Side-chain changes in a minibinder against a Siluroidei HSR domain-containing protein

The starting design was a 65-residue minibinder, modeled with its second helix lying against a largely helical site on an HSR domain-containing protein from Siluroidei. All structures and outcomes here were computed rather than measured, so every effect on binding is a prediction.

Target sequence: MDFPTDEELIRFLHRKKTEISSYIEEPLTFLNQLRDHDLVSENLYQKVIRMKNKDRRQKGVYDILDWVENKQGHRVKLFWSCVFQDHILQKYPRLRVLQKRLLDGSFRISARLIKAEEPTINTEVQRKEKNQEQEKVT

Starting binder sequence: SRRAALRSMIISRIRRIIRKYREYRRLRAAGDPESLARAEEVERQIKLDIMFLIYLIEEYIKESQ

In silico complex, binder last:
């Protein structure tokens, strides 16, 4: 009902690049999915698939996600649609946590609780510049 | 053409959403805990399909300009 805006989708990608890259241990299927939708440049794709070291491949996936954020942000709905398809989630099941957070809206609820913002009053007038990163953890 | 391809994908995605919505309602009507858990998963799939549909519609509108 309350769908994420493009700005929210980009912000979620920005925050989750490391987490995503850590979930993509063998990245070929993931990268092919992105290439199939022109969400990665051929040069960057070829650079990363040639990497032999696990840590380099994880960094390479991170760099591709960073490239998507900065060069393909206008297609961020397509990006998340591709990443959360069933065949991708079957191969990389840890991504399912991110799908739930994004589509159930819990990423917003956590952010609101942390800011301790008044629900009815315009916050830019308040200038609550003290971003208290006090997560309301368990 | 790109416009025709987008139109075809939009129609196909709408049909897919309708099928999933019927599945969702059936699972909710069954009401047992396993069916309700599955219904939540189907609801997330519907939301993802709607997000992609919105993207396709935006692209279709751009092709009209």
């Amino acid at each position: 009902m309350d769908f994420p805006t493009d700005e929210e989708l980009i912000r979620f990608l920005h925050r989750k690049k490391t987490e995503i890259s850590s979930y993509i241990e063998e990245p070929l299927t993931f990268l092919n999915q992105l290439r199939d939708h022109d969400l990665v440049s051929e040069n960057l794709y070829q650079k990363v698939i040639r990497m032999k070291n696990k840590d380099r491949r994880q960094k390479g996936v991170y760099d591709i996600l960073d490239w998507v954020e900065n060069k393909q942000g206008h297609r961020v709905k397509l990006f998340w649609s591709c990443v959360f398809q069933d065949h991708i989630l079957q191969k990389y099941p840890r991504l399912r946590v991110l799908q739930k957070r994004l589509l159930d809206g819990s990423f917003r609820i956590s952010a609101r609780l942390i800011k301790a913002e008044e629900p009815t009053i315009n916050t830019e007038v308040q200038r609550k510049e003290k971003n208290q990163e006090q997560e309301k953890v368990t | 053409s790109r416009r025709a391809a987008l139109r075809s994908m939009i129609i196909s995605r709408i049909r897919r959403i309708i099928r999933k919505y019927r599945e969702y309602r059936r699972l909710r009507a069954a009401g047992d805990p396993e069916s309700l858990a599955r219904a939540e998963e189907v609801e997330r799939q519907i939301k993802l399909d709607i997000m992609f549909l919105i993207y396709l519609i935006e692209e279709y509108i751009k092709e009209s300009q």

At one end of the interface, binder Glu41 and Arg44 formed salt bridges with target Arg96 and Asp104. In the middle, binder Lys47, Leu48, Ile50, Met51 and Phe52 covered a mostly nonpolar surface that included target Phe3, Leu9, Leu78, Trp80, Phe84 and Leu103. At the other end, binder Ile54, Tyr55 and Glu58 gathered around target Lys77. Each candidate was compared with the reference, meaning the best design up to that point, initially the starting one.

1. Binder Lys47 was changed to Phe. The lysine had rested against target Phe3 and Leu103 and hydrogen-bonded to the Leu103 backbone. Computed binding went down sharply. The ring kept those neighbors and reached target Pro4 and Leu102, but the hydrogen bond disappeared and binder Met51 lost touch with target Leu9. A rigid, bulky group here may have disturbed the adjacent packing.

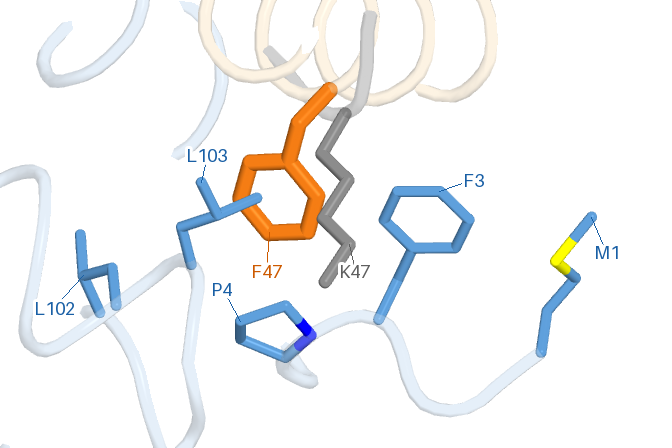
Lys47 to Phe near target Phe3, Pro4, Leu102 and Leu103, with the old side chain gray, the new one orange and target residues blue. Dashes in these pictures mark polar contacts in a single prediction; the text goes by what most predictions agree on, which may be fewer bonds.

2. Binder Leu48, seated against target Ser81, Phe84 and Leu103, was shortened to Ala. This candidate underperformed in silico. Only the Phe84 contact survived, suggesting that a methyl group filled too little of the space and offered nothing in exchange.

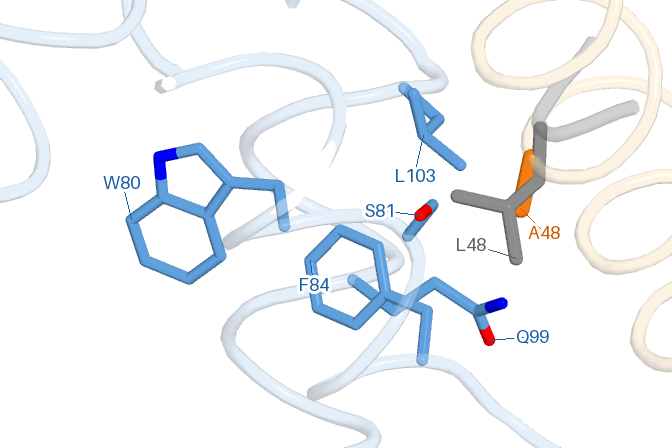
Leu48 to Ala, with target Trp80, Ser81, Phe84, Gln99 and Leu103.

3. The change of Ile54 to Thr altered a binder residue that lay along target Lys77. It was predicted to diminish binding. Threonine made no stable contact with the target, and the binder adopted a different pose. The larger, nonpolar isoleucine probably suited the hydrocarbon stem of the lysine better.

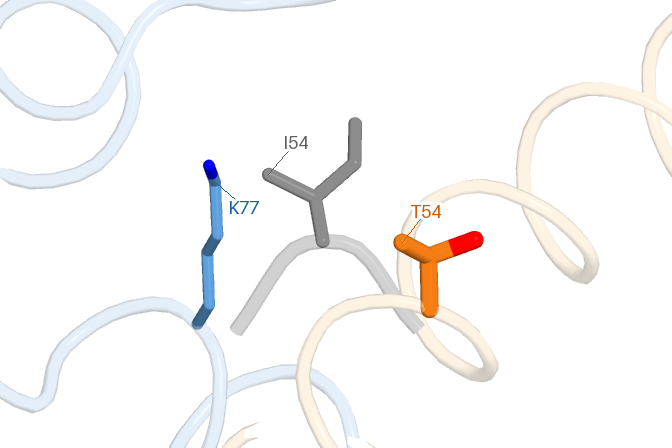
Ile54 to Thr beside target Lys77.

4. Binder Arg44 was changed to Pro. Besides pairing with target Asp104, the arginine had touched Leu103 and Lys100, despite sharing the latter's charge. The candidate underperformed badly in silico, and no reliable binding arrangement emerged. Proline lacks a backbone amide hydrogen and likely distorted the helix that carried the interface.

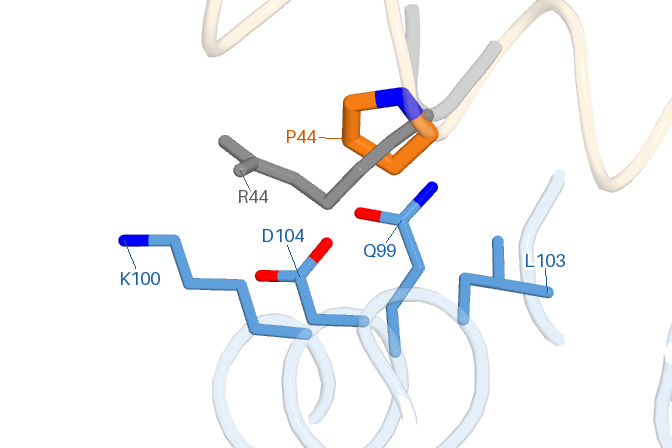
Arg44 to Pro, laid onto the reference pose, with target Gln99, Lys100, Leu103 and Asp104.

5. Changing Lys47 to Ser shortened the binder side chain that met target Phe3 and Leu103. Computed binding went down. Serine only grazed these residues and target Met1, and the hydrogen bond to the Leu103 backbone was gone. It appeared too short to replace either the stem or the tip of lysine.

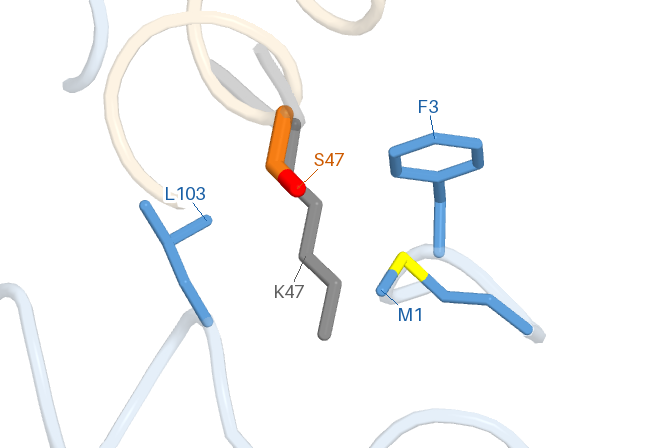
Lys47 to Ser, with target Met1, Phe3 and Leu103.

6. Binder Leu48 was enlarged to Phe where it had contacted target Ser81, Phe84 and Leu103. Computed binding stayed about level, and the reference was retained. The binder took a different pose, with the ring against target Phe3, Leu102 and Leu103. This looked like an exchange of one nonpolar patch for another, and did not show that a ring fitted the original site.

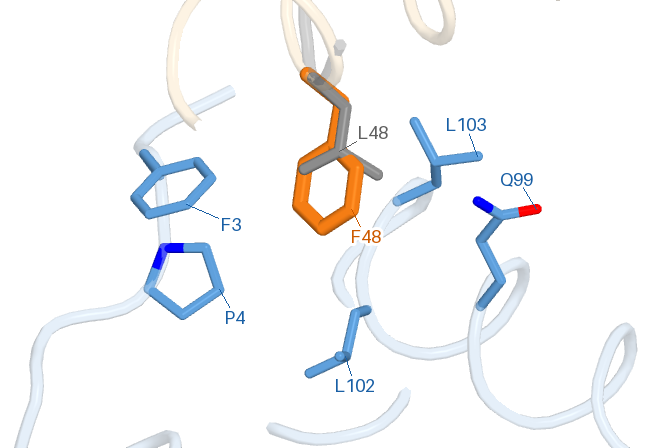
Leu48 to Phe, with the old binder laid onto the new pose, near target Phe3, Pro4, Gln99, Leu102 and Leu103.

7. The next candidate changed Leu48 to His, again at the binder position facing target Ser81, Phe84 and Leu103. It was predicted to diminish binding greatly, and the binder could not be placed with confidence. Imidazole may have been too bulky for the original site and too polar to settle on another patch as phenylalanine had.

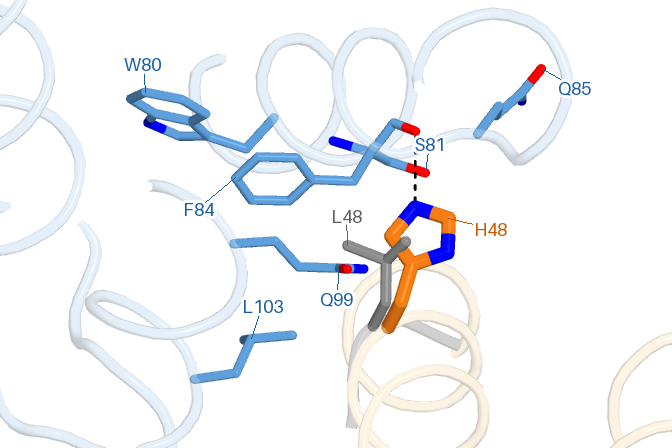
Leu48 to His among target Trp80, Ser81, Phe84, Gln85, Gln99 and Leu103.

8. Binder Phe52, whose ring lay against target Leu78 and Ser81, was changed to Trp. Computed binding went down steeply. With no dependable pose, new contacts could not be assigned, but the larger indole plausibly lacked room against the target helix.

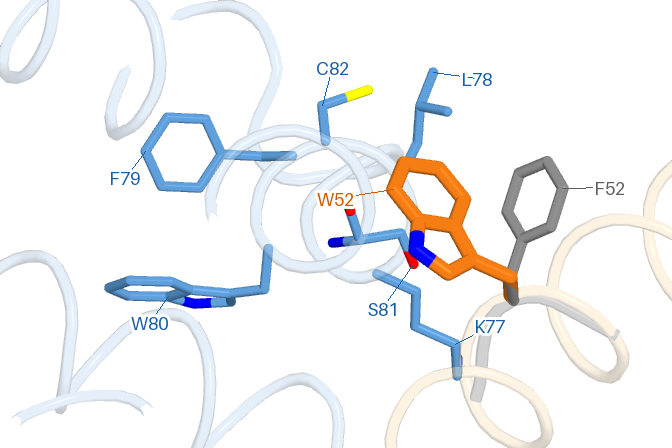
Phe52 to Trp, laid onto the reference pose, beside target Lys77 through Cys82.

9. Binder Met51 was changed to Gln. The methionine had nestled among target Leu9, Trp80 and Lys77. This candidate underperformed by a wide margin in silico and left the pose uncertain. Because the side chains are similar in length, the likely cost was burying a polar amide in greasy surroundings.

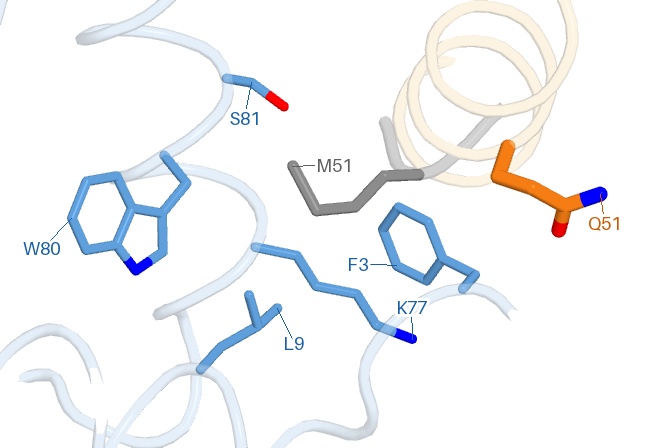
Met51 to Gln, with target Phe3, Leu9, Lys77, Trp80 and Ser81.

10. Changing Leu48 to Trp gave the binder a double ring where leucine had met target Ser81, Phe84 and Leu103. The change was predicted to diminish binding severely. No convincing complex formed in the model, suggesting that tryptophan was too large even for the rearrangement seen with phenylalanine.

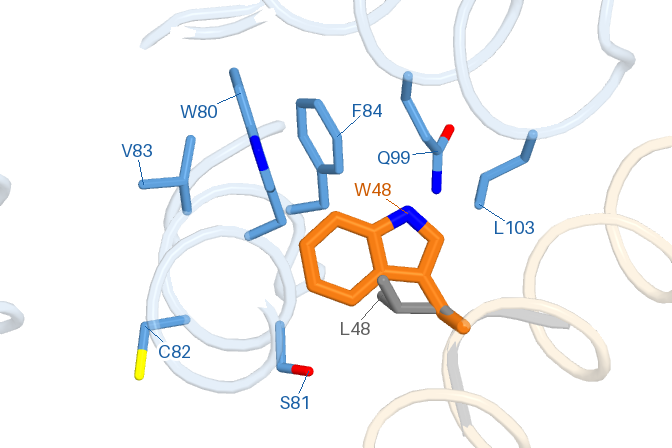
Leu48 to Trp, laid onto the reference pose, near target Trp80, Ser81, Phe84, Gln99 and Leu103.

11. Binder Lys47, with its contacts to target Phe3 and Leu103 and its hydrogen bond, was changed to Met. Computed binding was essentially unchanged, so the reference stood. Methionine kept both neighbors and added target Met1, although the hydrogen bond was lost and binder Leu48 parted from target Ser81. A long, flexible side chain thus seemed to matter more here than a positive charge.

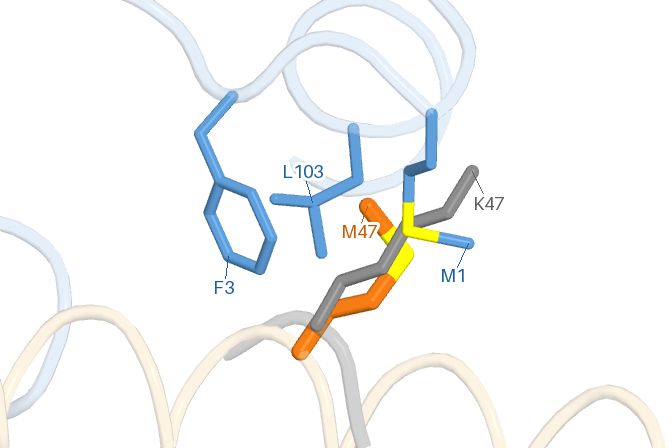
Lys47 to Met, with target Met1, Phe3 and Leu103.

12. Binder Ile54 was trimmed to Val at its contact with target Lys77. The candidate underperformed in silico. Valine merely brushed the lysine, and the pose shifted. Since valine is also nonpolar, the result pointed to reach as a requirement at this position.

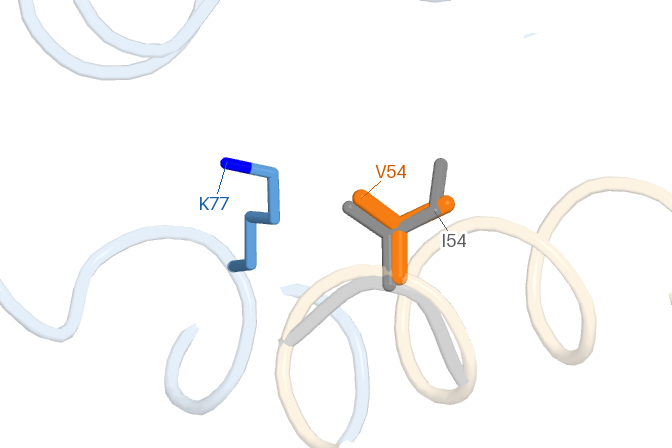
Ile54 to Val beside target Lys77.

13. A deeper cut, Ile54 to Ala, removed most of the binder side chain that adjoined target Lys77. Computed binding went down. Alanine had no lasting target contact, and the pose shifted, bringing binder Met51 against target Phe3. Together with threonine and valine, this suggested that isoleucine helped hold the helix in position.

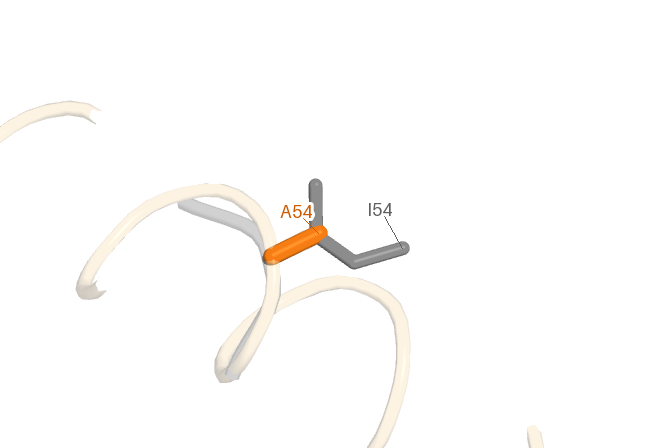
Ile54 to Ala, with the old binder laid onto the new pose and no target residue close enough to draw.

14. Binder Met51 was changed to Asn at its seat among target Leu9, Lys77 and Trp80. A large fall in computed binding followed, and the model gave no trustworthy pose. Asparagine is polar like glutamine and shorter still, which reinforced the inference that this spot needed a nonpolar occupant.

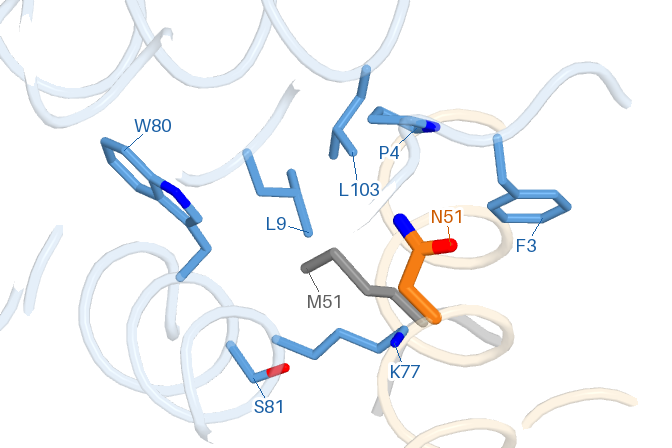
Met51 to Asn, laid onto the reference pose, near target Phe3, Leu9, Lys77, Trp80 and Ser81.

15. The change of Lys47 to Ala removed the binder's long reach to target Phe3 and the Leu103 backbone. It was predicted to diminish binding. Alanine touched target Met1 and Leu103 but lost Phe3 and the hydrogen bond. Elsewhere, binder Arg44 gained contact with target Gln99, while binder Glu41 came near the similarly charged target Asp86. As with serine, lost length was the likely cause.

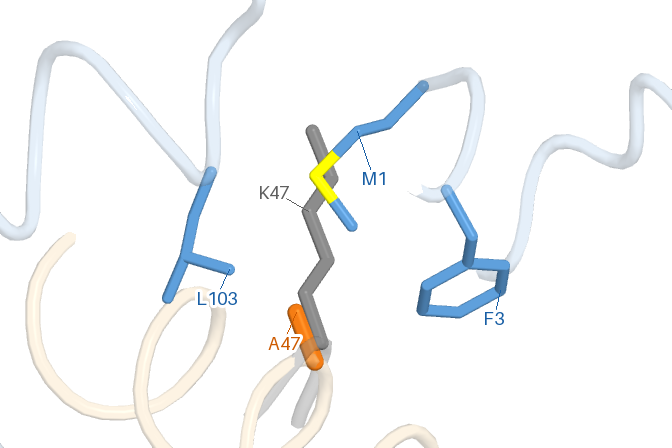
Lys47 to Ala, with target Met1, Phe3 and Leu103.

16. Binder Arg44 was changed to Asp, reversing the charge of a residue that had touched target Lys100 and Leu103 and formed a salt bridge with Asp104. In silico, the candidate underperformed. The binder sat differently, with aspartate making only glancing contact with target Met1 and Leu103. A short acidic side chain probably could not reproduce the packing of the arginine stem, and may have been repelled by Asp104.

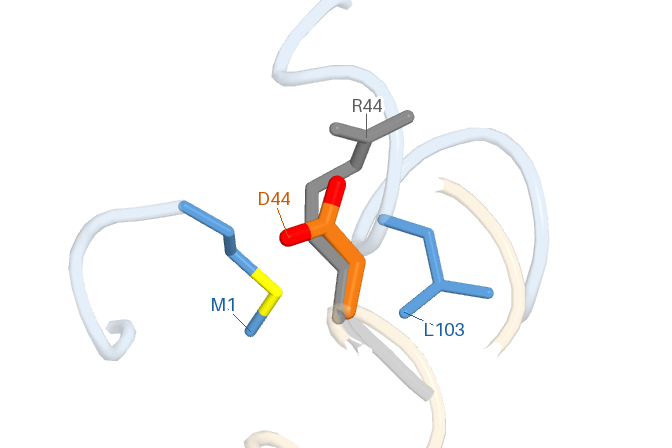
Arg44 to Asp, with the old binder laid onto the new pose, near target Met1 and Leu103.

17. Binder Leu48, the neighbor of target Ser81, Phe84 and Leu103, was changed to Thr. Computed binding went up, and this candidate became the reference. Threonine gave up Leu103 but kept Ser81 and Phe84 and hydrogen-bonded to target Gln99. Binder Arg16 gained a hydrogen bond to target Gln85, and binder Arg44 and Gln45 came against target Gln99 and Asp86, respectively. Threonine apparently suited a site with both nonpolar and polar neighbors, being compact enough to fit while supplying a hydroxyl that alanine lacked.

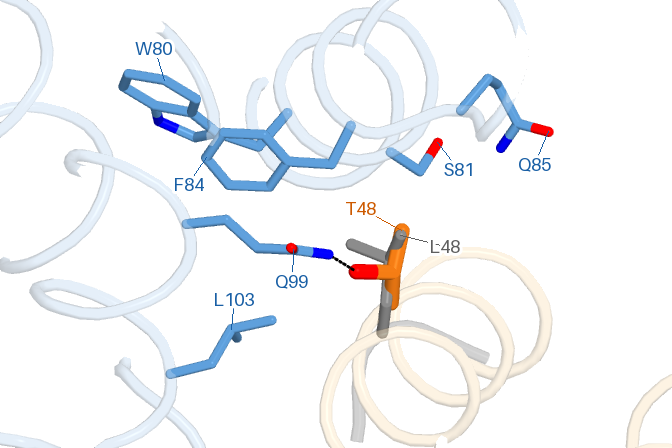
Leu48 to Thr among target Trp80, Ser81, Phe84, Gln85, Gln99 and Leu103.

18. With Thr48 carried forward, binder Arg44 was changed to Leu. In this reference the arginine lay against target Gln99 and Lys100 and no longer paired with Asp104. The change was predicted to boost binding and was kept. Leucine preserved the same contacts, binder Glu40 gained a salt bridge with target Lys100, and the hydrogen bond from binder Arg16 to target Gln85 was lost. Leucine, unlike proline or aspartate, favors a helix and offers ample nonpolar surface, and removing the positive charge may have made Lys100 more available to Glu40.

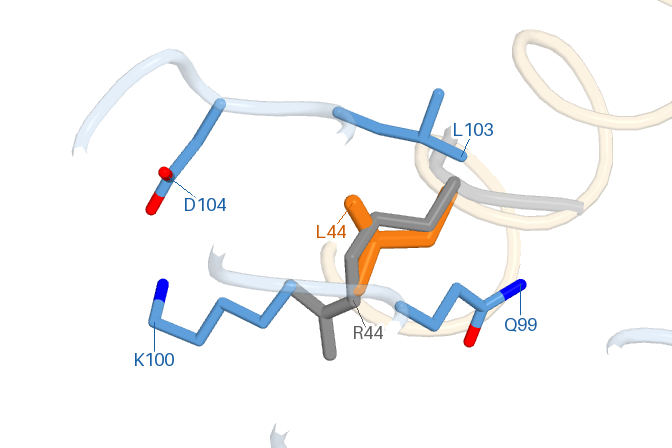
Arg44 to Leu, with target Gln99, Lys100, Leu103 and Asp104.

The best design overall combined Leu48 to Thr with Arg44 to Leu. It greatly outperformed the starting design in silico, and its interface was predicted with confidence.

Final binder sequence: SRRAALRSMIISRIRRIIRKYREYRRLRAAGDPESLARAEEVELQIKTDIMFLIYLIEEYIKESQ

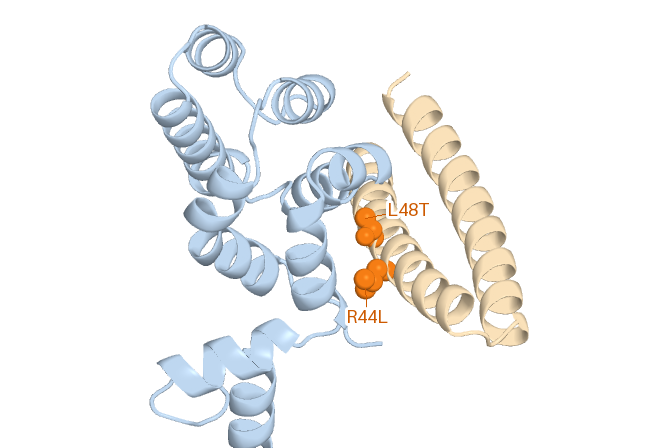
The final complex, with the target pale blue, the binder pale orange and the side chains that differ from the start as orange spheres.

For this target, the predictions favored an unbroken helix with a closely fitted nonpolar center. Binder Met51 against target Leu9, Lys77 and Trp80, and binder Phe52 against target Leu78 and Ser81, appeared central to that fit. Position 54 was best served by the full reach of isoleucine toward target Lys77, and position 47 by a long, flexible lysine or methionine across target Phe3 and Leu103.

Position 48 favored compact threonine, able to touch target Phe84 while hydrogen-bonding to Gln99. Position 44 favored leucine beside target Gln99 and Lys100, though it was tried only alongside Thr48. Binder Glu40, Gln45, Ile50, Tyr55 and Glu58 also contacted the target in the final model, but were never varied.

The predictions argued against proline or aspartate at 44, short side chains or phenylalanine at 47, and alanine, histidine or tryptophan at 48. They also disfavored polar amides at 51, tryptophan at 52, and side chains smaller than isoleucine at 54.